User: The target is the (S)-ureidoglycine aminohydrolase cupin domain-containing protein from Flavobacteriales.

Target sequence: MEVIKLSYPENDCYLKYIIQKQEKGIAVDCGSVVLKKGQKLDFKTLDSHEISYLISGKLKVFTKDGNEKIMNAGDLIYLNKDEIRKTETLEKSEILFFLFKED

Starting antibody Fv: VH: QVELVQSGAEVKKPGESLKISCKGSGYTFTDFEIGWVRQAPGKGLEWMGEILTRRSYTEYSPSFQGQVTISADKSISTAYLQWSSLKASDTAMYYCARTYLFSTPFDYWGQGTLVTVSS VL: DIALTQPASVSGSPGQSITISCTGTSSDGGRWMTFSWYQQHPGKAPKLMIYEDDKRPSGVSNRFSGSKSGNTASLTISGLQAEDEADYYCSSSAAGTDIIVFGGGTKLTVL

The two are predicted to dock like this:
């Protein structure tokens, strides 16, 4: 059992991995993201499923199909592996993310 | 300071194998992706593919799928580009470049590795 | 048929402004993601000049600006100087793909 204090990326990075585990055929990453207002992320396909929690801020999330959703603080998003999305940051945002896959 | 250092120039014959390297320093290697970009003599830039270094998850351009292997050794912060059988048409400058997970801009580039394949 | 189209060459005189275009094509008229621009001097590695359509990295002159309208990105260089003579490449990804595409490149000549 580990208790780890959430920390955020510094300087030139927007993403920091905090927990990295690979045991018994399961791989899990957990980390944090800090995005500045106006920052955009072009999502690419990953080999992992994602759950992300918006701790603070406001995001616009776009899917491949042209759908868009607004995420507010306290919202969760689930992405299947192979889902494509784009993120635009409407307010400075802090995010806790989890990536997981079967090995 | 962020730095990507590539292995030295190579002179090879058709049919030979080759593995070139790209070592990252000055940052957490496994927090970023490494892409490979080809530039044939006098030609433009071509994206070959990229690797998520944390898990060896690789995406290839359709033009290069099955032609090369992209890999990484995270214990030594190094990405690789590999051919099993070189062709004369593989003569080019090869760059590695860093990008963020979920991003397309290449913010830091290696110095390039010139590969010459001739009889 | 996924491609980014740039003019092969552009030219300008010192002090002028020039604009280089980059147009994304798609068989279904699809959306292109954010655009980046790279400068490459002869014998050198490319250097990132613009990312996220209109953002400059630290250390890049404010004479360089980017914009996007629909699937067309533009790089504008104001106050043209001799050292701006180089090849310029745009890059982006079409929505619905994981493929990164470079434009064919534009040779800028400063006369």
């Amino acid at each position: 059992m580990e208790v780890i204090k959430l920390s955020y990326p510094e300087n030139d990075c927007y993403l920091k991995y905090i927990i990295q585990k690979q045991e018994k055929g399961i791989a899990v990453d957990c980390g944090s993201v800090v995005l500045k207002k106006g920052q955009k992320l072009d999502f690419k396909t990953l080999d992992s499923h994602e759950i992300s929690y918006l701790i603070s801020g406001k995001l616009k999330v776009f899917t491949k199909d042209g759908n868009e959703k607004i995420m507010n603080a306290g919202d969760l998003i689930y992405l299947n592996k192979d889902e494509i999305r784009k993120t635009e940051t409407l307010e400075k945002s802090e995010i806790l993310f989890f990536l997981f896959k079967e090995d | 300071q962020v730095e990507l250092v590539q292995s030295g120039a190579e002179v090879k014959k058709p049919g030979e194998s080759l593995k070139i390297s790209c070592k990252g320093s000055g940052y957490t290697f496994t927090d970023f992706e490494i892409g490979w970009v080809r530039q044939a003599p006098g030609k433009g830039l071509e994206w070959m593919g990229e690797i998520l270094t944390r898990r060896s998850y690789t995406e290839y351009s359709p033009s290069f799928q099955g032609q090369v292997t992209i890999s990484a050794d995270k214990s030594i912060s190094t990405a690789y580009l590999q051919w099993s059988s070189l062709k004369a048409s593989d003569t080019a400058m090869y760059y590695c470049a860093r990008t963020y997970l979920f991003s397309t801009p290449f913010d830091y580039w290696g110095q390039g590795t010139l590969v010459t394949v001739s009889s | 048929d996924i491609a980014l189209t740039q003019p092969a060459s552009v030219s300008g005189s010192p002090g002028q402004s020039i604009t280089i275009s980059c147009t994304g094509t798609s068989s279904d008229g699809g959306r292109w993601m954010t655009f980046s621009w790279y400068q490459q001097h002869p014998g050198k590695a490319p250097k990132l000049m613009i990312y996220e359509d209109d953002k400059r990295p630290s250390g890049v002159s404010n004479r360089f600006s980017g914009s996007k309208s629909g699937n067309t990105a533009s790089l504008t260089i104001s106050g043209l100087q001799a050292e701006d003579e180089a090849d310029y490449y745009c890059s982006s990804s079409a929505a619905g793909t994981d493929i990164i595409v470079f434009g064919g490149g534009t040779k800028l000549t400063v006369l």

Reply: All structures and binding outcomes here are predictions, with no measured affinities behind them.

User: Numbering each chain sequentially, with H: and L: for the heavy and light chains and no prefix for the target, how does H:Asp31Gly fare?

Reply: It is less likely to bind than the start, by the model. The swap removes a negative side chain from CDR-H1 and allows more backbone freedom. Neither version is placed reliably on the target, so no contact explains the result. The start remains the parent, the best design so far.

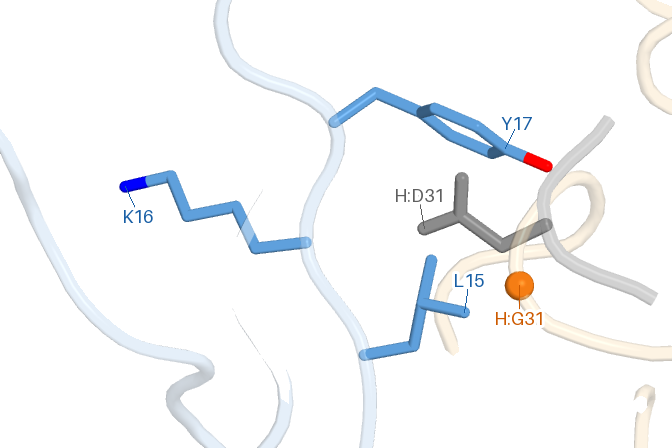
H:Asp31Gly near target Leu15, Lys16 and Tyr17, with the old residue in gray, the new in orange and the target in blue. Here and below, any dashes link polar atoms that lie close in one sampled model; the text counts only contacts that most of the models share.

User: What about H:Arg54Lys?

Reply: The model rates it less likely to bind than the parent. This CDR-H2 position keeps its positive charge, so arginine's reach or hydrogen bonding may matter, though there are no dependable contacts to confirm that.

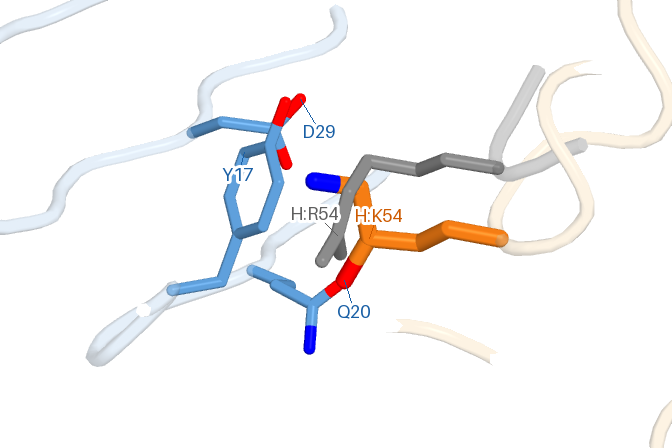
H:Arg54Lys with target Tyr17, Gln20 and Asp29.

User: And L:Thr34Asp, in the light chain?

Reply: Binding is predicted to be less likely, and the parent stays. A neutral, branched side chain in CDR-L1 becomes a negative one, but where either sits against the target is uncertain.

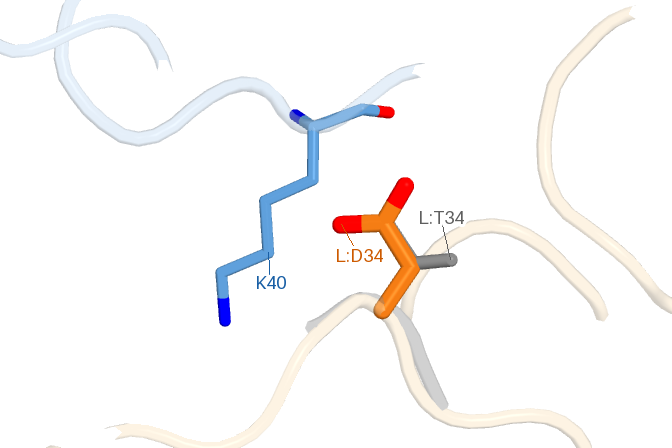
L:Thr34Asp near target Lys40, with the old binder laid onto the new pose.

User: What does H:Arg54Gln do?

Reply: It makes the antibody less likely to bind, by the model. Glutamine can form hydrogen bonds but has no charge. The complex is still unresolved, yet this trial and the lysine trial together suggest that neither polarity nor charge alone replaces arginine.

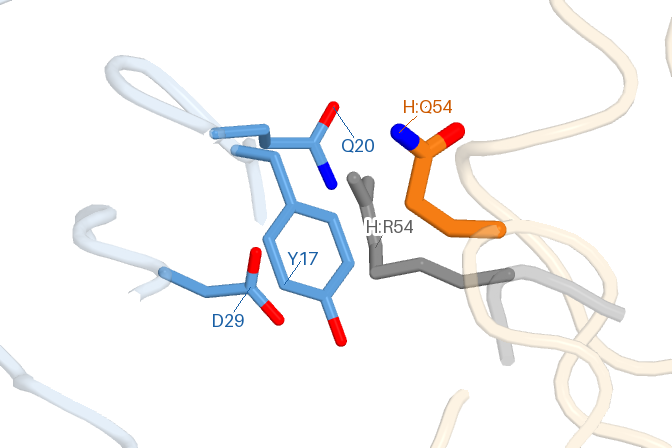
H:Arg54Gln beside target Tyr17, Gln20 and Asp29.

User: How does H:Tyr57Lys + H:Tyr100Arg + H:Leu101Phe compare with the parent?

Reply: It is less likely to bind, according to the model. Tyrosines in CDR-H2 and CDR-H3 give way to positive side chains, while a CDR-H3 leucine becomes a bulkier ring. With simultaneous swaps and no trustworthy geometry, the cause stays open.

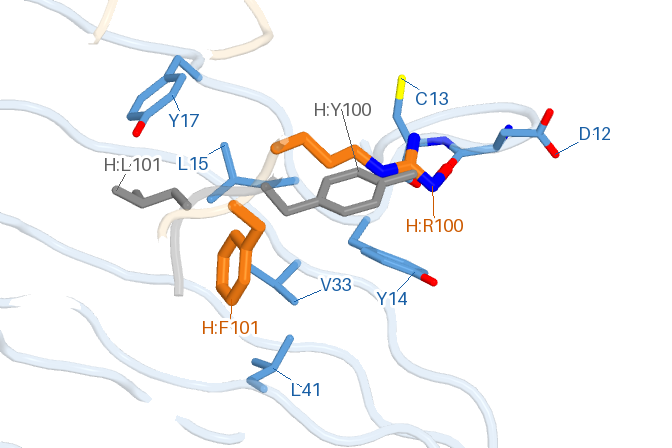
H:Tyr100Arg + H:Leu101Phe among target residues including Cys13, Tyr14, Leu15 and Leu41.

User: What happens with H:Phe102Ala?

Reply: The model puts its chance of binding below the parent's. Alanine cuts an aromatic side chain in CDR-H3 down to a methyl group. Lost hydrophobic surface is a plausible cost, although the contacts are too uncertain to show it.

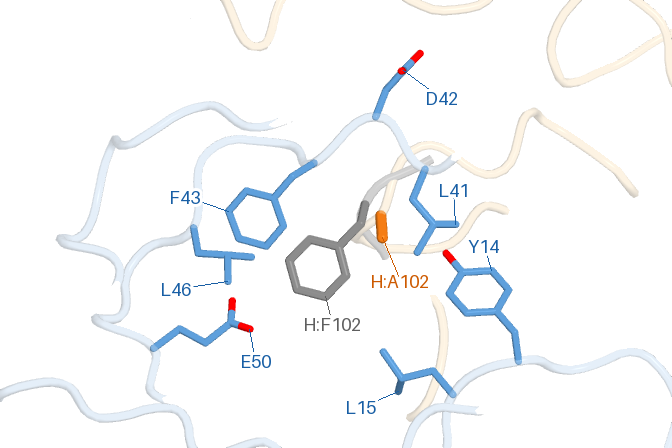
H:Phe102Ala with target residues including Leu15, Leu41, Leu46 and Glu50.

User: And H:Arg55Gly?

Reply: This variant is also predicted to be less likely to bind. CDR-H2 loses a long positive side chain and may become floppier. Without a settled binding orientation, those effects cannot be separated.

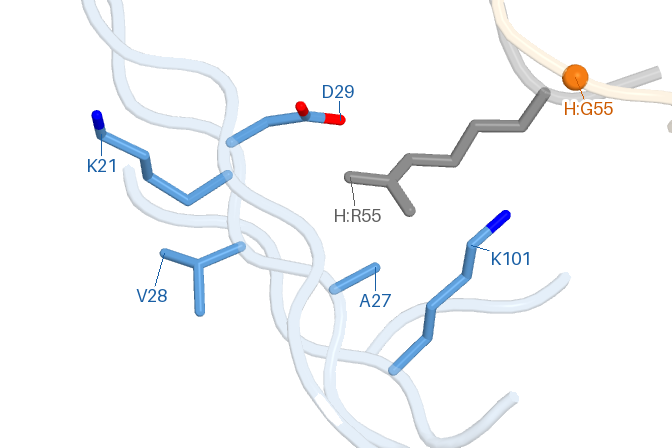
H:Arg55Gly near target Lys21, Ala27, Val28, Asp29 and Lys101.

User: What comes of H:Asp31Lys + H:Tyr100Arg + L:Met33Ala?

Reply: By the model, binding is less likely, so the start is still the parent. The swaps reverse a charge in CDR-H1, replace a ring with a positive group in CDR-H3 and shorten a side chain in CDR-L1. No reliable contacts indicate which matters.

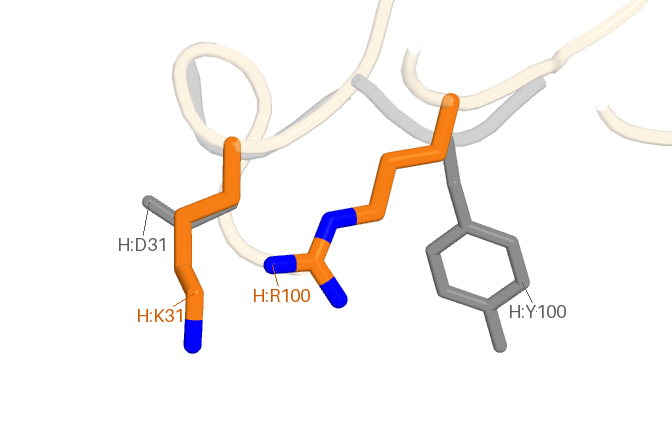
H:Asp31Lys + H:Tyr100Arg, with the old binder laid onto the new pose and no target residue close enough to draw.

User: How about L:Met33Asn?

Reply: It is more likely to bind, by the model, and becomes the parent. The methionine version has no clear placement, whereas this one takes up a defined position. In CDR-L1, L:Asn33 rests against target Asp42 and Phe43 and hydrogen bonds to the Phe43 backbone. A short amide probably suits this target loop because it can pair with exposed backbone groups, which methionine does poorly.

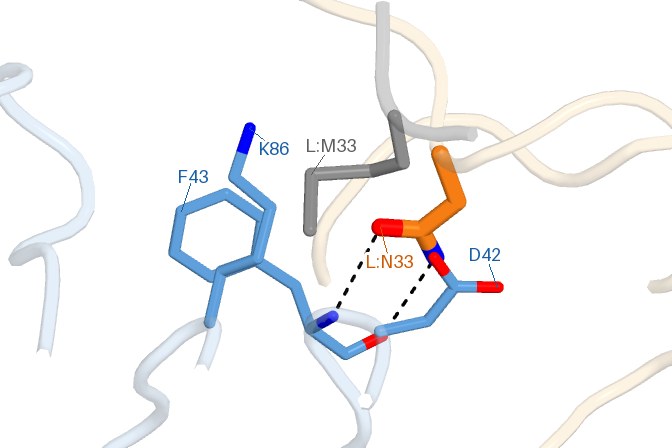
L:Met33Asn with target Asp42, Phe43 and Lys86.

User: On that parent, what does H:Tyr100Asn + H:Leu101Lys + L:Asp98Lys do?

Reply: The model finds it far less likely to bind. In the parent, H:Tyr100 lies against target Cys13 and Tyr14 and hydrogen bonds to the Asp12 backbone, while H:Leu101 meets Leu15 and Leu46. In CDR-L3, L:Asp98 hydrogen bonds to both the side chain and backbone of Thr45.

The variant loses its defined placement and is set aside. Putting lysine among leucines could be costly, as could losing the ring or the Thr45 bonds, but the trial isolates none of these.

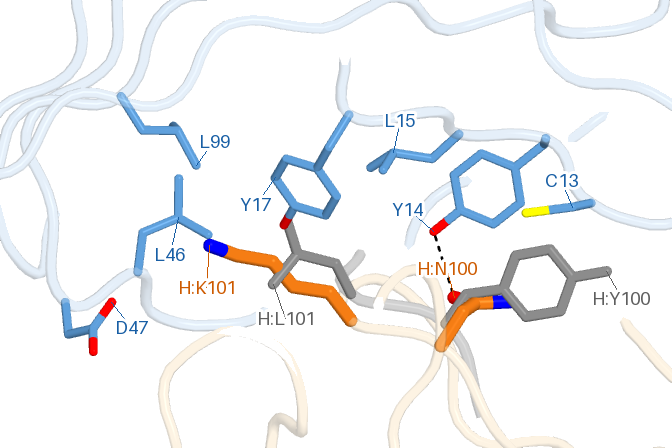
H:Tyr100Asn + H:Leu101Lys near target residues including Cys13, Tyr14, Leu15 and Leu46.

User: What about H:Arg54Leu?

Reply: Binding becomes less likely in the prediction. The parent's H:Arg54 lies along target Tyr17 and Gln20, makes a backbone hydrogen bond to Gln20 and forms a salt bridge with Asp29. With leucine, the antibody's position becomes uncertain. Leucine cannot pair with a carboxylate, and since lysine and glutamine also fall short on the earlier parent, the site seems to favor arginine's combination of length, charge and a flat hydrogen-bonding tip.

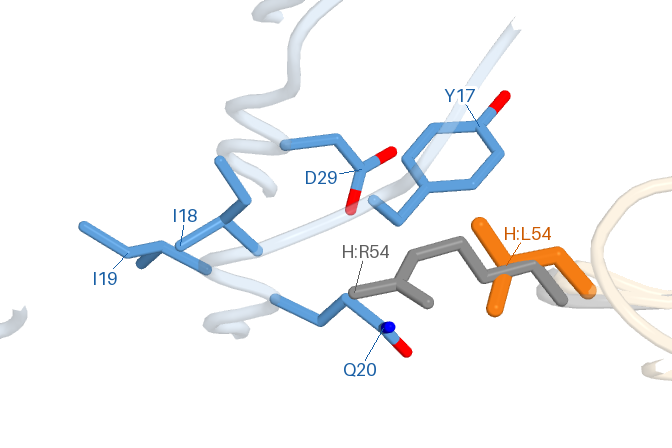
H:Arg54Leu with target residues including Tyr17, Gln20 and Asp29.

User: How does H:Arg98Ser + H:Ser103Met + L:Glu52Asp turn out?

Reply: It is far less likely to bind, by the model, and the parent is unchanged. Before the swaps, H:Arg98 in CDR-H3 forms a salt bridge with target Asp12, and H:Ser103 just grazes Tyr14 and Lys44. In CDR-L2, L:Glu52 contacts Gln39 and Lys40 and hydrogen bonds to the Lys40 backbone.

Afterward, no dependable complex emerges. A missing charge pair, crowding by methionine or aspartate's shorter reach could each contribute.

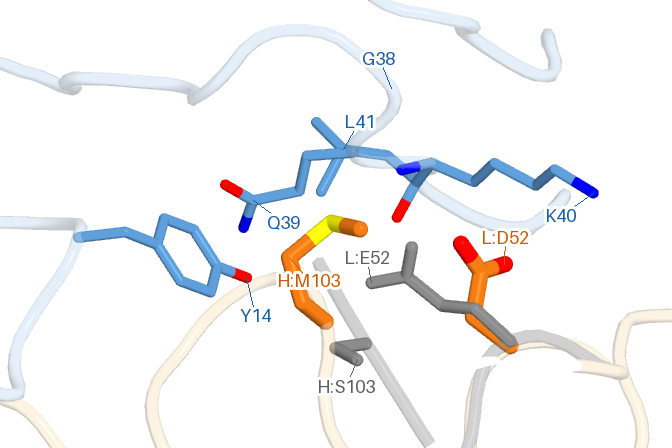
H:Ser103Met + L:Glu52Asp near target Tyr14, Gln39 and Lys40, with the variant laid onto the parent's pose.

User: And H:Pro105Tyr?

Reply: The model makes this one far more likely to bind, and it is carried forward with L:Met33Asn. The CDR-H3 proline has no consistent target contact, and the tyrosine only brushes Tyr14.

Elsewhere, H:Asp31 gains contact with Lys16, H:Tyr57 shifts from Asp47 to Lys101, and H:Lys74 hydrogen bonds to Gln20, while H:Tyr100 loses its bond to the Asp12 backbone. The tyrosine's own contact does not explain so large a gain. Replacing a rigid proline may let the loop seat differently.

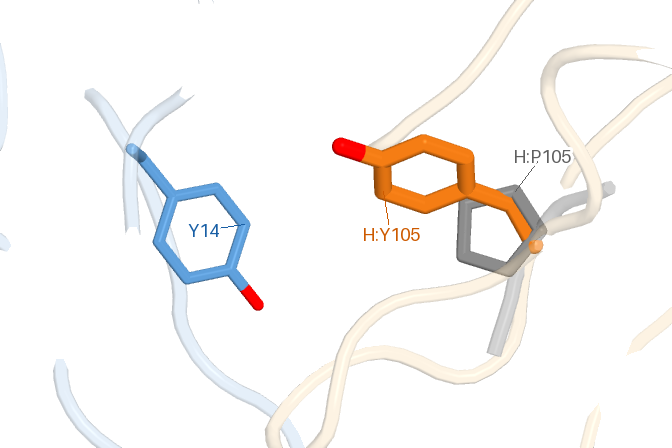
H:Pro105Tyr beside target Tyr14.

User: What is the result for H:Tyr100Leu?

Reply: It is less likely to bind than the new parent, by the model, so tyrosine stays. H:Tyr100 spans target Cys13, Tyr14 and Leu15 and hydrogen bonds to the Tyr14 backbone. Leucine keeps only the packing against Tyr14. H:Asp31 and H:Lys74 lose their recent contacts, H:Tyr57 returns to Asp47, and L:Arg31 gains a bond to the Lys64 backbone.

This single swap suggests that hydrophobicity is not enough here, and that a broad ring with a polar tip fits better.

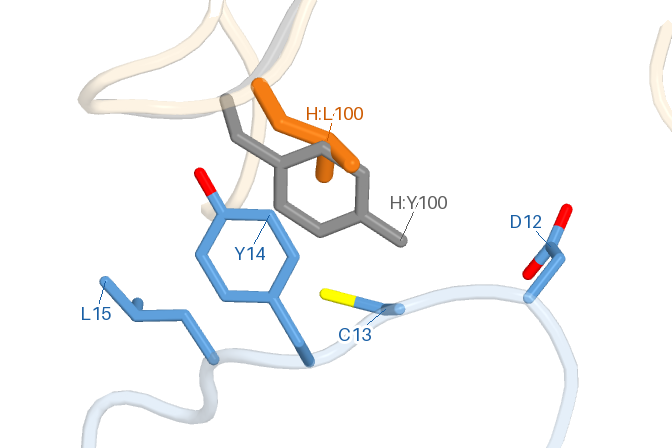
H:Tyr100Leu with target Asp12, Cys13, Tyr14 and Leu15.

User: How about H:Tyr100Met + L:Asn33Glu + L:Thr34Glu?

Reply: Binding is far less likely, the model predicts, and none of the swaps is kept. H:Met100 still touches target Cys13 and Tyr14 but lacks the Leu15 contact and the backbone bond. L:Glu33 stays against Phe43 and gains a salt bridge with Lys86, giving up the Asp42 contact and the bond to the Phe43 backbone.

L:Thr34 hydrogen bonds to Asp42 through both side chain and backbone. L:Glu34 instead forms salt bridges with Lys40 and Lys86, but sits near the negative Asp42 and Glu88. Heavy-chain contacts shift too, including lost hydrogen bonds from H:Asp31 to Tyr17 and H:Arg54 to Gln20.

Repulsion and lost bonds may outweigh the new salt bridges. That would fit the L:Thr34Asp result, though no single swap can be blamed here.

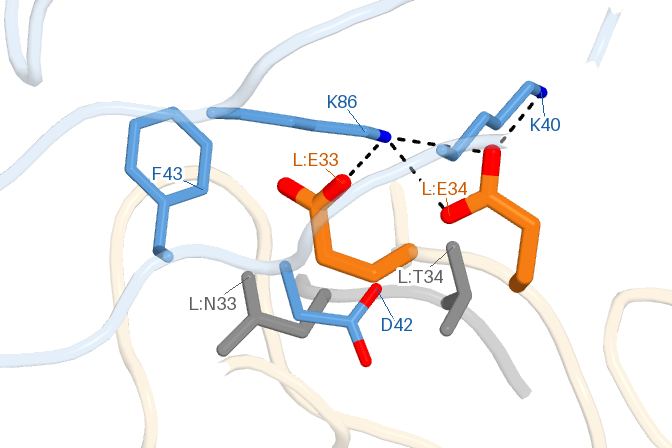
L:Asn33Glu + L:Thr34Glu with target Lys40, Asp42, Phe43 and Lys86.

User: What does H:Leu52Lys + H:Phe102Tyr + L:Arg31Glu give?

Reply: A design more likely to bind, by the model, which becomes the parent. H:Tyr102 keeps phenylalanine's contacts with target Leu15, Leu41 and Leu46 and its backbone pairing with Asp42. It loses contact with Tyr14 but reaches target Glu50 with a hydrogen bond. In CDR-L1, L:Arg31 places a positive charge near Lys86, whereas L:Glu31 forms a salt bridge with it.

In CDR-H2, H:Leu52Lys trades a faint touch on Tyr17 for one on Thr45. H:Tyr57 also moves from Lys101 to Asp47, and H:Lys74 loses its bond to Gln20. The added hydroxyl and the charge reversal are both plausible contributors, but neither is tested alone.

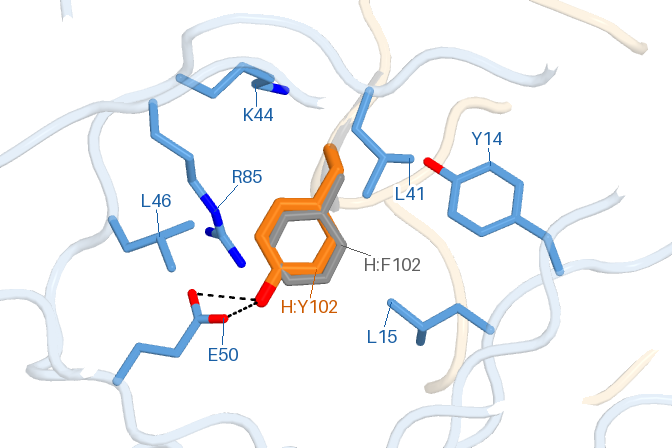
H:Phe102Tyr among target residues including Leu15, Leu41, Leu46 and Glu50.

User: Which design ranks highest overall?

Reply: The one carrying H:Leu52Lys + H:Phe102Tyr + H:Pro105Tyr + L:Arg31Glu + L:Met33Asn. By the model, it is far more likely to bind than the start, and its interface is predicted with confidence.

Its sequence: VH: QVELVQSGAEVKKPGESLKISCKGSGYTFTDFEIGWVRQAPGKGLEWMGEIKTRRSYTEYSPSFQGQVTISADKSISTAYLQWSSLKASDTAMYYCARTYLYSTYFDYWGQGTLVTVSS VL: DIALTQPASVSGSPGQSITISCTGTSSDGGEWNTFSWYQQHPGKAPKLMIYEDDKRPSGVSNRFSGSKSGNTASLTISGLQAEDEADYYCSSSAAGTDIIVFGGGTKLTVL

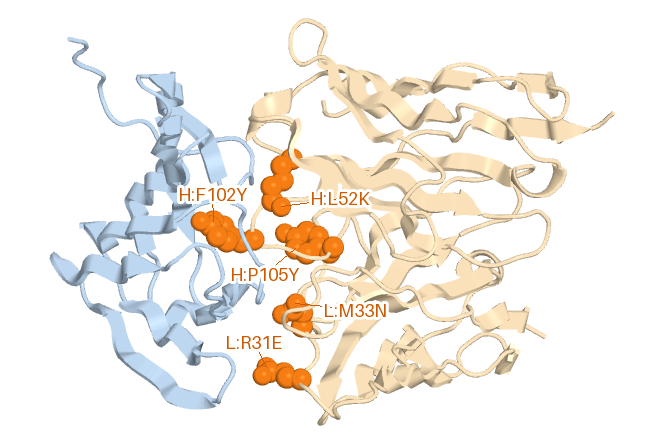
The whole final complex, with the target pale blue, the binder pale orange and side chains that differ from the start as orange spheres.

User: What does this target want from a binder?

Reply: The predictions favor a CDR-H3 that combines hydrophobic packing with hydrogen bonds. H:Tyr100 covers target Cys13 to Leu15, H:Leu101 meets Leu15 and Leu46, and H:Tyr102 joins that leucine patch while bonding to target Glu50. Tyrosine is strongly preferred over proline at H:105, perhaps for loop shape.

Along the target loop from Asp42 to Thr45, they favor compact polar residues: L:Asn33, L:Thr34, H:Ser103, H:Thr104 and L:Asp98. Around these, opposite charges pair up, with H:Glu33 and H:Glu50 at Lys44, L:Asp53 at Lys40 and L:Glu31 at Lys86. Arginines suit H:54 and H:55, facing Gln20 and Asp29.

The predictions argue against replacing those arginines, removing the rings at H:100 or H:102, stripping the side chain from H:Asp31, or putting an acid at L:34 beside Asp42. Lysine in the leucine patch also looks unfavorable, though that evidence comes only from combined swaps.